# Editing a nanobody against a Cro/CI family regulator

The target is a Cro/CI family transcriptional regulator from Betaproteobacteria.

Target sequence: MQLKEYCAHERGRQRAIAEKIGIAYAYMNQIVTGHRPIPIEYCASIELATDGEVTRQEMRPDDWHKIWPELAG

Starting nanobody binder, numbered sequentially along the chain: QVQLQESGGGLVQAGGSLRLSCAASGRISSIVTLGWYRQAPGKERELVATIFLLGLINYADSVRGRFTIARDNAKNTVYLQMNSLNPEDTAVYYCNALQEDDSSGGIDAYWGQGTQVTVSS

Computed backbone of the complex, before any changes:
């Protein structure tokens, strides 16, 4: 599912991810609500923090295959 | 702009070893991955190995255990140590860099000109 959708299912999810990956809540909110692709350096950590509910492919649908070619398949 | 210069290719007998080098220059800030791809005659370009800025490494199954990728951040250089080479490893090997654009968050890809590796039986 998309990160914005995941965070909207339950209050506190966004804060929990921010704490797990070690970034400020305000920056996490920019990531969740922004129009830019989710920064590559956080994609794997976010996937792990959501127990795989939000995948790297879902976070970067237009270019994941260039970034993580090992996931093709 | 990022420039990539490969070196270290050549002819080697089966069972032998080669070490490829790729030096990155230019605007190298925000490079998120460096890697090696290869293309054999009549085949599509395929992944060999990638290394992330944070150290995560991935290998194609066909080279796992035989090839090792390493990054020297001080020299902005990536290496591919190729051991136990066989004729199926014969290809042009290309260095690849992915750079994350700070303004858009998109990806810019850069490629070297390639270096030939030929493994004789």
């Amino acid at each position: 599912m998309q990160l914005k959708e995941y965070c909207a299912h339950e209050r506190g999810r966004q804060r929990a991810i921010a704490e797990k990956i070690g970034i400020a809540y305000a920056y996490m909110n920019q990531i969740v609500t922004g129009h830019r692709p989710i920064p590559i350096e956080y994609c794997a950590s976010i996937e792990l923090a959501t127990d795989g509910e939000v995948t790297r492919q879902e976070m970067r649908p237009d270019d994941w295959h260039k970034i993580w070619p090992e996931l093709a398949g | 702009q990022v420039q990539l210069q490969e070196s270290g290719g050549g002819l080697v007998q089966a069972g032998g070893s080669l070490r490829l080098s790729c030096a990155a220059s230019g605007r190298i800030s925000s490079i998120v991955t460096l890697g090696w791809y290869r293309q054999a005659p009549g085949k599509e370009r395929e992944l060999v190995a990638t290394i992330f800025l944070l150290g995560l490494i991935n290998y194609a199954d066909s080279v796992r255990g035989r090839f090792t990728i390493a990054r020297d951040n001080a020299k902005n250089t990536v290496y591919l140590q190729m051991n136990s080479l066989n004729p199926e490893d014969t290809a042009v090997y290309y260095c690849n860099a992915l750079q994350e654009d700070d303004s858009s968050g998109g990806i810019d890809a850069y490629w070297g000109q390639g270096t030939q590796v030929t493994v004789s039986s």

All structures and binding effects here are predicted by computation, not measured in a laboratory.

## Trial 1

Do alanine in place of the binder's Phe52 (CDR2) and lysine in place of Ala109 (CDR3) strengthen its hold on the target?

Prediction: No, binding gets weaker. Neither design settles into a reliable pose, so contacts cannot explain the difference. The starting design remains the parent, the best so far and the base for further edits.

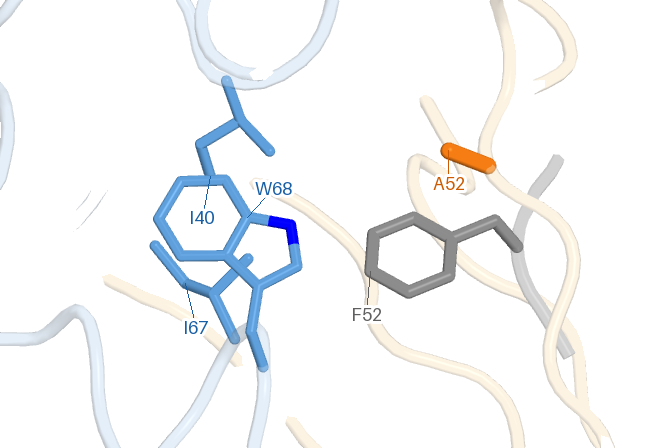
Alanine in place of Phe52 near target Ile40, Ile67 and Trp68, with the old side chain gray, the new one orange and target residues blue. The close-ups each come from a single predicted structure, whose polar contacts are dashed; some don't hold up in repeat predictions, and the text doesn't count them.

## Trial 2

How do lysine in place of Asn58 (CDR2) and threonine in place of Ser104 (CDR3) affect binding?

Prediction: Favourably; binding improves. A credible pose emerges, in which Thr104 grazes target Arg36 and Pro37 and Lys58 has no consistent partner. Such light contacts hardly explain the gain. Both edits enter the parent.

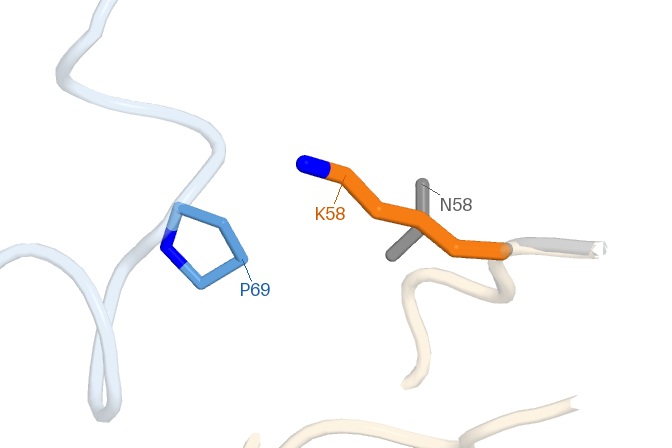
Lysine in place of Asn58 near target Pro69, with the old binder overlaid on the new pose.

## Trial 3

Do aspartate in place of Thr104 and tyrosine in place of Ile107, both in CDR3, weaken or strengthen binding?

Prediction: They weaken it greatly. The parent's Ile107 rests against target Asp63, while Thr104 brushes Arg36 and Pro37. The variant has no dependable pose. The larger ring or the added charge could be responsible, and neither is kept.

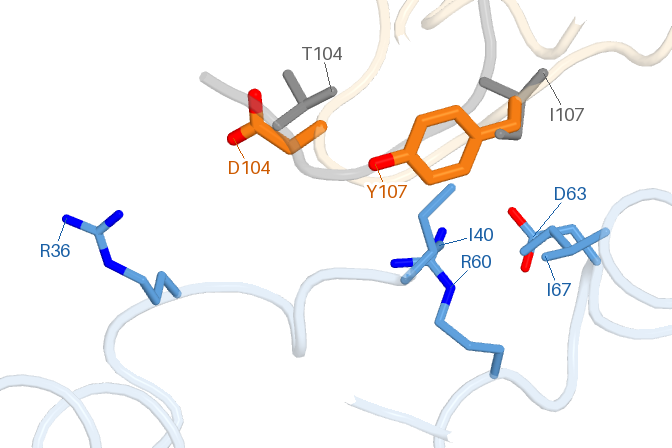
Aspartate in place of Thr104 and tyrosine in place of Ile107, with target Arg36, Arg60 and Asp63.

## Trial 4

Do alanine in place of Val32 (CDR1) and arginine in place of Ser103 (CDR3) tighten the binder's grip?

Prediction: Yes, binding strengthens. Val32 lies against target Ile67, whereas Ala32 meets Ile40. Arg103, like the serine, only skims target Arg36. Binder Leu54 gains contact with target Glu41, and binder Ile107 with Lys66, so the smaller residue at 32 may let the loops sit closer. Both edits carry forward.

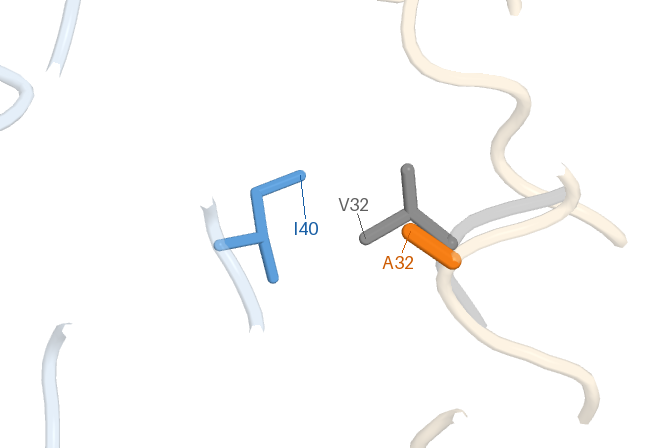
Alanine in place of Val32 beside target Ile40, with the old binder overlaid on the new pose.

## Trial 5

What is the effect of methionine in place of Phe52 (CDR2) and tyrosine in place of Glu100 (CDR3)?

Prediction: Very unfavourable; binding suffers badly. The parent's Phe52 covers the target's hydrophobic Ile40, Ile67 and Trp68. Its Glu100 forms salt bridges with target Arg36 and Arg60, packs against Pro39 and Ile40, and hydrogen-bonds to the Ile40 backbone.

The variant loses its defined pose. Methionine lacks a flat ring and tyrosine a negative charge, so either could be costly. The parent stands.

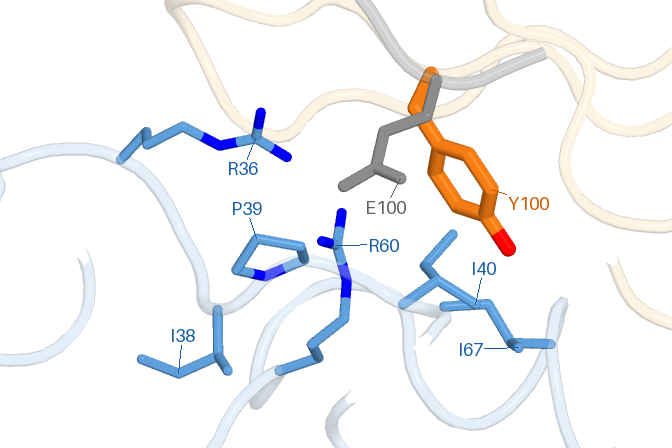
Tyrosine in place of Glu100, overlaid on the parent's pose, with target Arg36, Pro39, Ile40 and Arg60.

## Trial 6

Is binding weaker or stronger with aspartate in place of Thr104 and valine in place of Ile107, both in CDR3?

Prediction: Much weaker. Asp104 keeps threonine's light contacts. The shorter Val107 trades packing on target Asp63 and Lys66 for Ile40 and Ile67, with a backbone hydrogen bond to Lys66. Binder framework Tyr37 gains target Pro69 and Glu70, but binder Phe52 leaves Ile67 and Trp68, a loss that may matter more. Both edits are dropped.

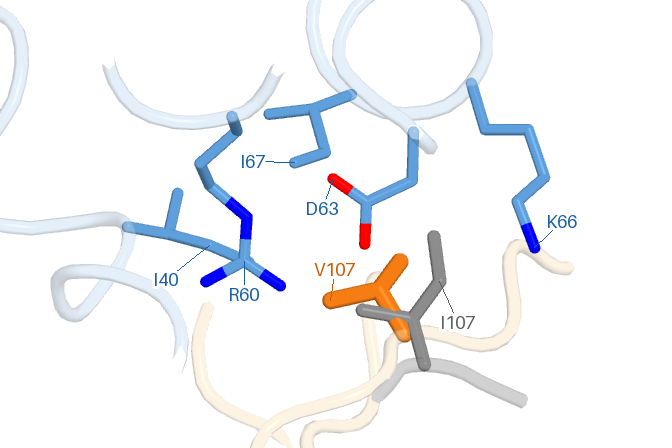
Valine in place of Ile107, with target Ile40, Asp63, Lys66 and Ile67.

## Trial 7

Do leucine in place of Phe52 (CDR2) and glutamine in place of Gly105 (CDR3) strengthen binding?

Prediction: No, binding gets far weaker. No reliable pose remains to show Phe52's hydrophobic site filled or Gly105's backbone hydrogen bond to target Arg60 preserved. Leucine may cover less surface than the ring, and glutamine may restrict the loop. The parent is unchanged.

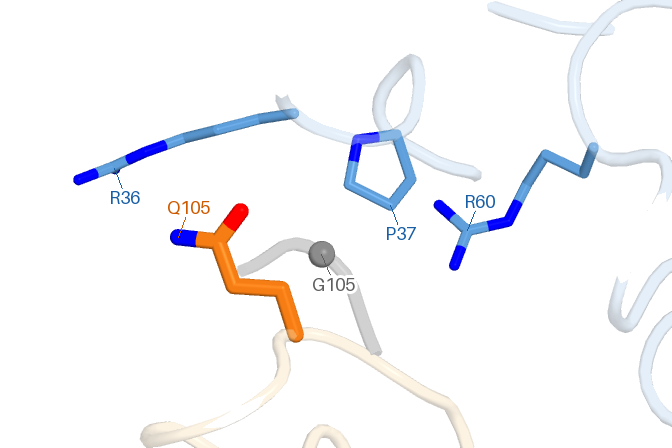
Glutamine in place of Gly105, with target Arg36, Pro37 and Arg60.

## Trial 8

How does binding respond to isoleucine in place of Leu98 and phenylalanine in place of Gly105, both in CDR3?

Prediction: Very unfavourably. Leu98 packs against target Ile67, while Ile98 only brushes Ile40, Lys66 and Ile67. Phe105 lies on target Arg36 and Pro37 but loses the Arg60 bond.

The pose shifts: binder Tyr37 gains Pro69 and Glu70, Ala32 leaves Ile40, and Phe52 exchanges Ile67 and Trp68 for Glu41. The new contacts apparently cannot replace the hydrophobic fit. Neither edit stays.

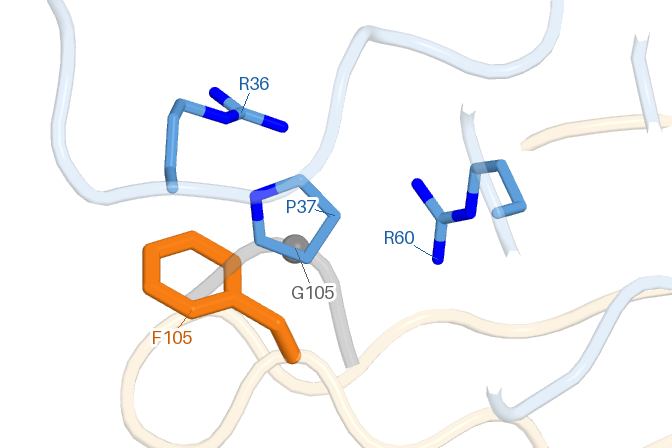
Phenylalanine in place of Gly105, with target Arg36, Pro37 and Arg60.

## Trial 9

Do glutamate in place of Leu98 and phenylalanine in place of Ile107, both in CDR3, weaken or strengthen binding?

Prediction: They weaken it sharply. The parent's residues cover target Ile67, Asp63 and Lys66, but the variant cannot be placed with confidence. Glutamate brings charge to a greasy contact, and phenylalanine changes the shape at 107. Either may spoil the fit, and both are discarded.

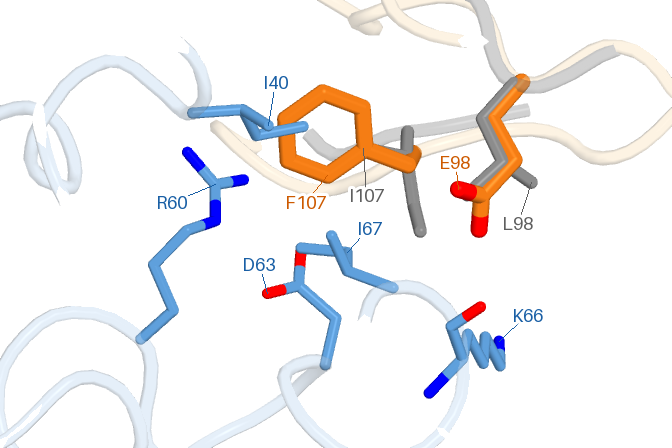
Glutamate in place of Leu98 and phenylalanine in place of Ile107, overlaid on the parent's pose, with target Asp63, Lys66 and Ile67.

## Trial 10

Do tyrosine in place of Leu53 (CDR2) and glutamate in place of Asp101 (CDR3) improve the binder's hold?

Prediction: No, binding gets weaker. Tyr53 loses leucine's faint contact with target Glu41, and Glu101 grazes target Arg36 just as aspartate does. Binder Tyr37 picks up target Pro69. These small changes leave the decline unexplained, and the parent stays.

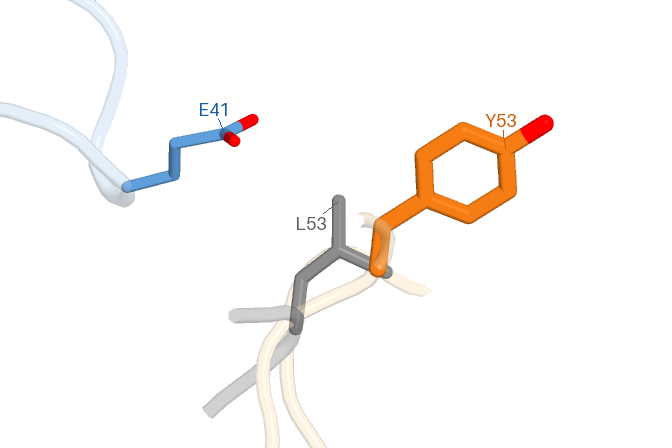
Tyrosine in place of Leu53, with target Glu41.

## Trial 11

What do isoleucine in place of Leu56 (CDR2) and serine in place of Gly105 (CDR3) do to binding?

Prediction: Binding suffers heavily. Either residue at 56 just reaches target Ala44. Ser105 retains the Arg60 bond, packs against target Pro37 and hydrogen-bonds to its backbone. The contacts suggest no penalty, though the loop may need glycine's freedom to bend. The edits are set aside.

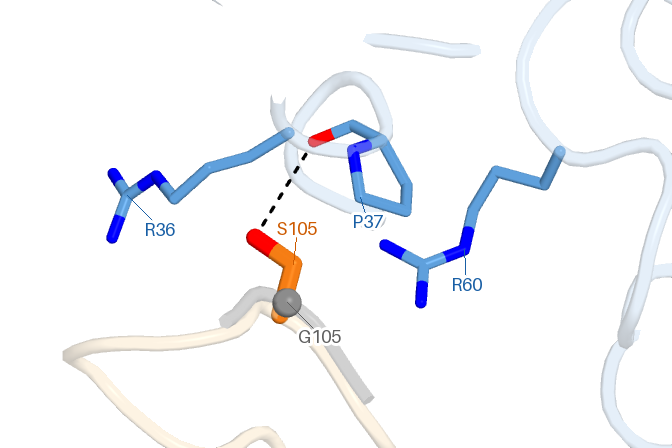
Serine in place of Gly105, with target Arg36, Pro37 and Arg60.

## Trial 12

Do histidine in place of Asp101 and glutamate in place of Ala109, both in CDR3, weaken or strengthen binding?

Prediction: They strengthen it. His101 keeps a glancing contact with target Arg36. Ala109 has no steady partner, but Glu109 just reaches target Lys66, and binder Tyr37 gains Pro69. Attraction between glutamate and lysine plausibly helps, although neither edit is tested alone. This becomes the parent.

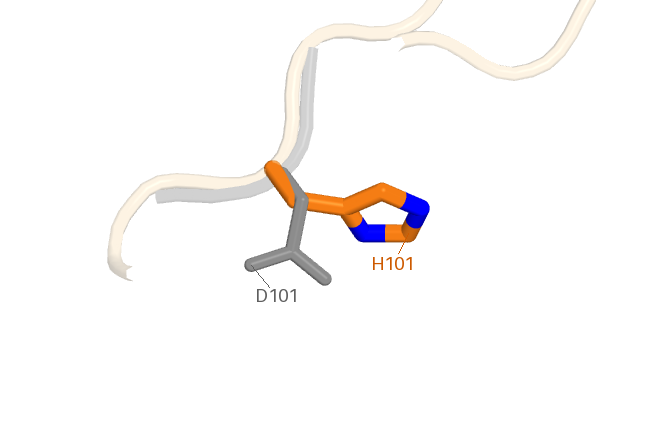
Histidine in place of Asp101, with no target residue close enough to draw.

## Trial 13

Do glycine in place of Leu54 and asparagine in place of Lys58, both in CDR2, strengthen binding?

Prediction: Yes, binding gets stronger. Leu54 packs against target Glu41 and Tyr42; Gly54 only grazes Glu41, which binder Leu53 now covers. In this parent, Lys58 forms a salt bridge with target Glu70 but sits near the positive Arg56. Asparagine, the starting residue, hydrogen-bonds to Glu70 without that charge, perhaps relieving repulsion. Both edits are kept.

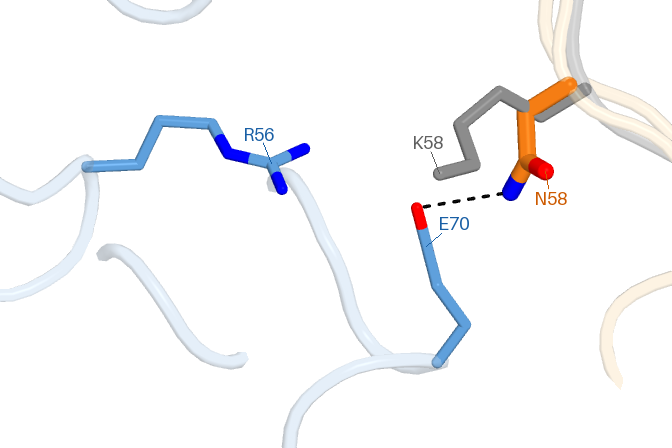
Asparagine in place of Lys58, with target Arg56 and Glu70.

## Trial 14

What is the effect of aspartate in place of Thr104 and leucine in place of Gly105, both in CDR3?

Prediction: Unfavourable; binding declines. Asp104 still skims target Arg36 and Pro37. Leu105 keeps the Arg60 bond and adds packing on Arg36, Pro37 and Pro39, while binder Arg103 gains a backbone bond to Arg36.

However, Arg36 loses its salt bridge to binder Glu100 and its backbone bond from Asp102, and binder Leu53 leaves Glu41. Those losses seem to outweigh the gains, and the parent stands.

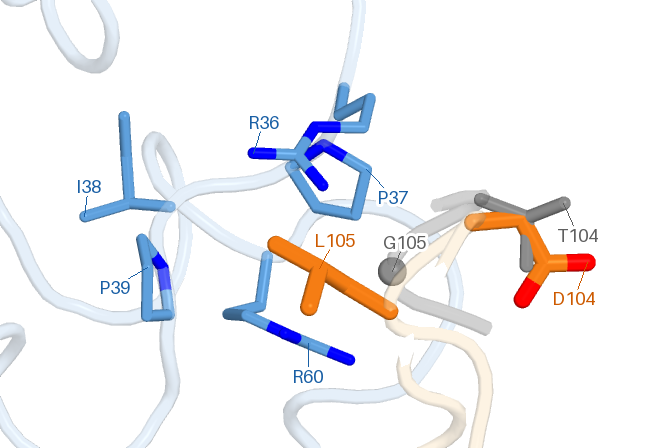
Aspartate in place of Thr104 and leucine in place of Gly105, with target Arg36, Pro37, Pro39 and Arg60.

## Trial 15

Is binding weaker or stronger with arginine in place of Asp102 and isoleucine in place of Thr104, both in CDR3?

Prediction: Far weaker. Asp102's backbone bond to target Arg36 gives way to Arg102 packing on Pro39 and forming a salt bridge with Glu41. Ile104 loses threonine's light contacts, and binder Glu100 loses its Arg36 bridge. The added positive charge may disturb this arginine-rich site. Neither edit is retained.

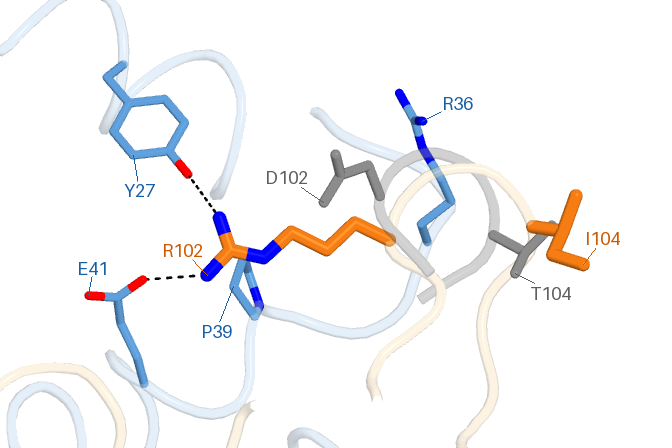
Arginine in place of Asp102 and isoleucine in place of Thr104, with target Arg36, Pro39 and Glu41.

## Trial 16

Do valine in place of Leu53 (CDR2) and threonine in place of Ile107 (CDR3) strengthen the binder's hold?

Prediction: No, binding gets much weaker. Val53 still meets target Glu41. Thr107 hydrogen-bonds to target Asp63 and Lys66 where isoleucine packs, and binder Leu98 gains Lys66. But two of the parent's salt bridges disappear: binder Glu100 to Arg36 and binder Glu109 to Lys66. Isoleucine's shape may help position the loop. The parent is unchanged.

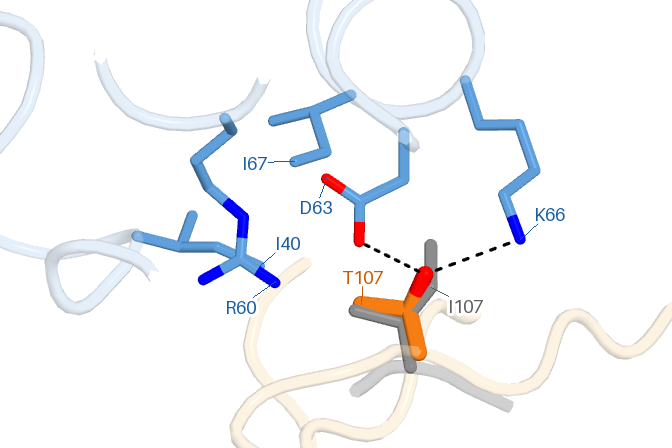
Threonine in place of Ile107, with target Asp63, Lys66 and Ile67.

## Trial 17

How do tyrosine in place of Leu53 (CDR2) and valine in place of Gly105 (CDR3) affect binding?

Prediction: Very unfavourably. Tyr53 only brushes the target's Glu41, where leucine packs. Val105 swaps the Arg60 bond for packing on Pro37. Binder Asn58 adds packing on Glu70, but Tyr37 leaves Pro69, and both the Glu100 bridge and the Asp102 bond to Arg36 vanish. A side chain at 105 may distort the loop. Both edits are dropped.

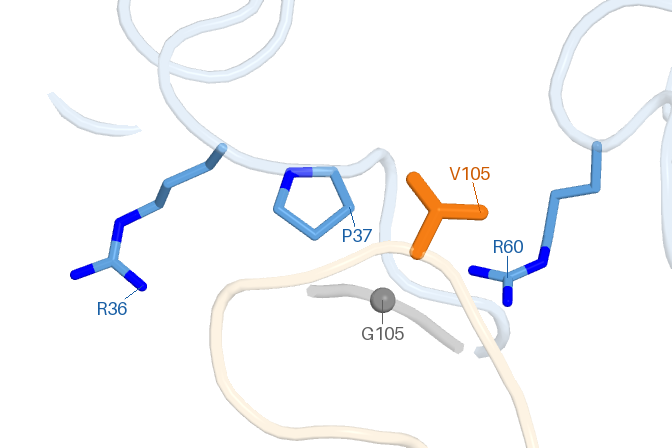
Valine in place of Gly105, with target Arg36, Pro37 and Arg60.

## What this target wants

The best design comes from trial 13, with a confidently modelled interface and far better predicted binding than the start. It differs from the start at Ala32, Gly54, His101, Arg103, Thr104 and Glu109.

Final sequence: QVQLQESGGGLVQAGGSLRLSCAASGRISSIATLGWYRQAPGKERELVATIFLGGLINYADSVRGRFTIARDNAKNTVYLQMNSLNPEDTAVYYCNALQEHDRTGGIDEYWGQGTQVTVSS

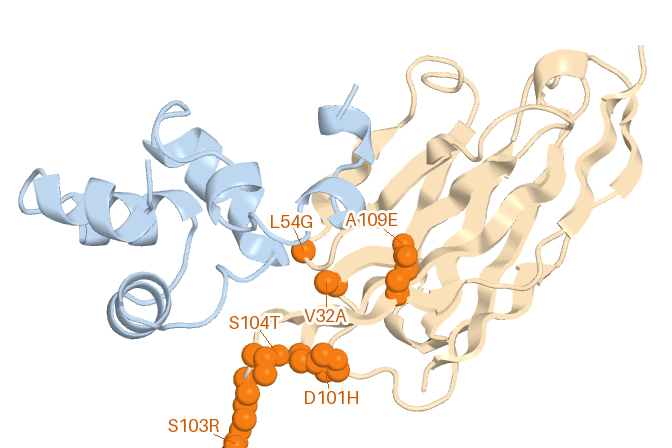
The final complex, with the target pale blue, the binder pale orange and side chains that differ from the start as orange spheres.

Because the edits come in pairs, individual preferences are inferences. The predictions favour hydrophobic cover for target Ile40, Ile67 and Trp68, supplied by the binder's aromatic Phe52, aliphatic Leu98 and small Ala32. Framework Tyr37 and Leu47 cover target Pro69, and Leu53 beside a small Gly54 meets Glu41.

They also favour acidic side chains facing the target's positive charges: Glu100 for Arg36 and Arg60, and Glu109 for Lys66. Neutral Asn58 suits target Glu70 with Arg56 nearby. Within CDR3, Asp102 and Gly105 offer backbone bonds to Arg36 and Arg60, while Ile107 packs against Asp63 and Lys66.

The predictions argue against replacing Phe52, Leu53, Leu98, Thr104, Gly105 or Ile107, since every such variant tried fares worse. Above all, they discourage adding contacts at the expense of Phe52's hydrophobic fit or Glu100's bridge to target Arg36.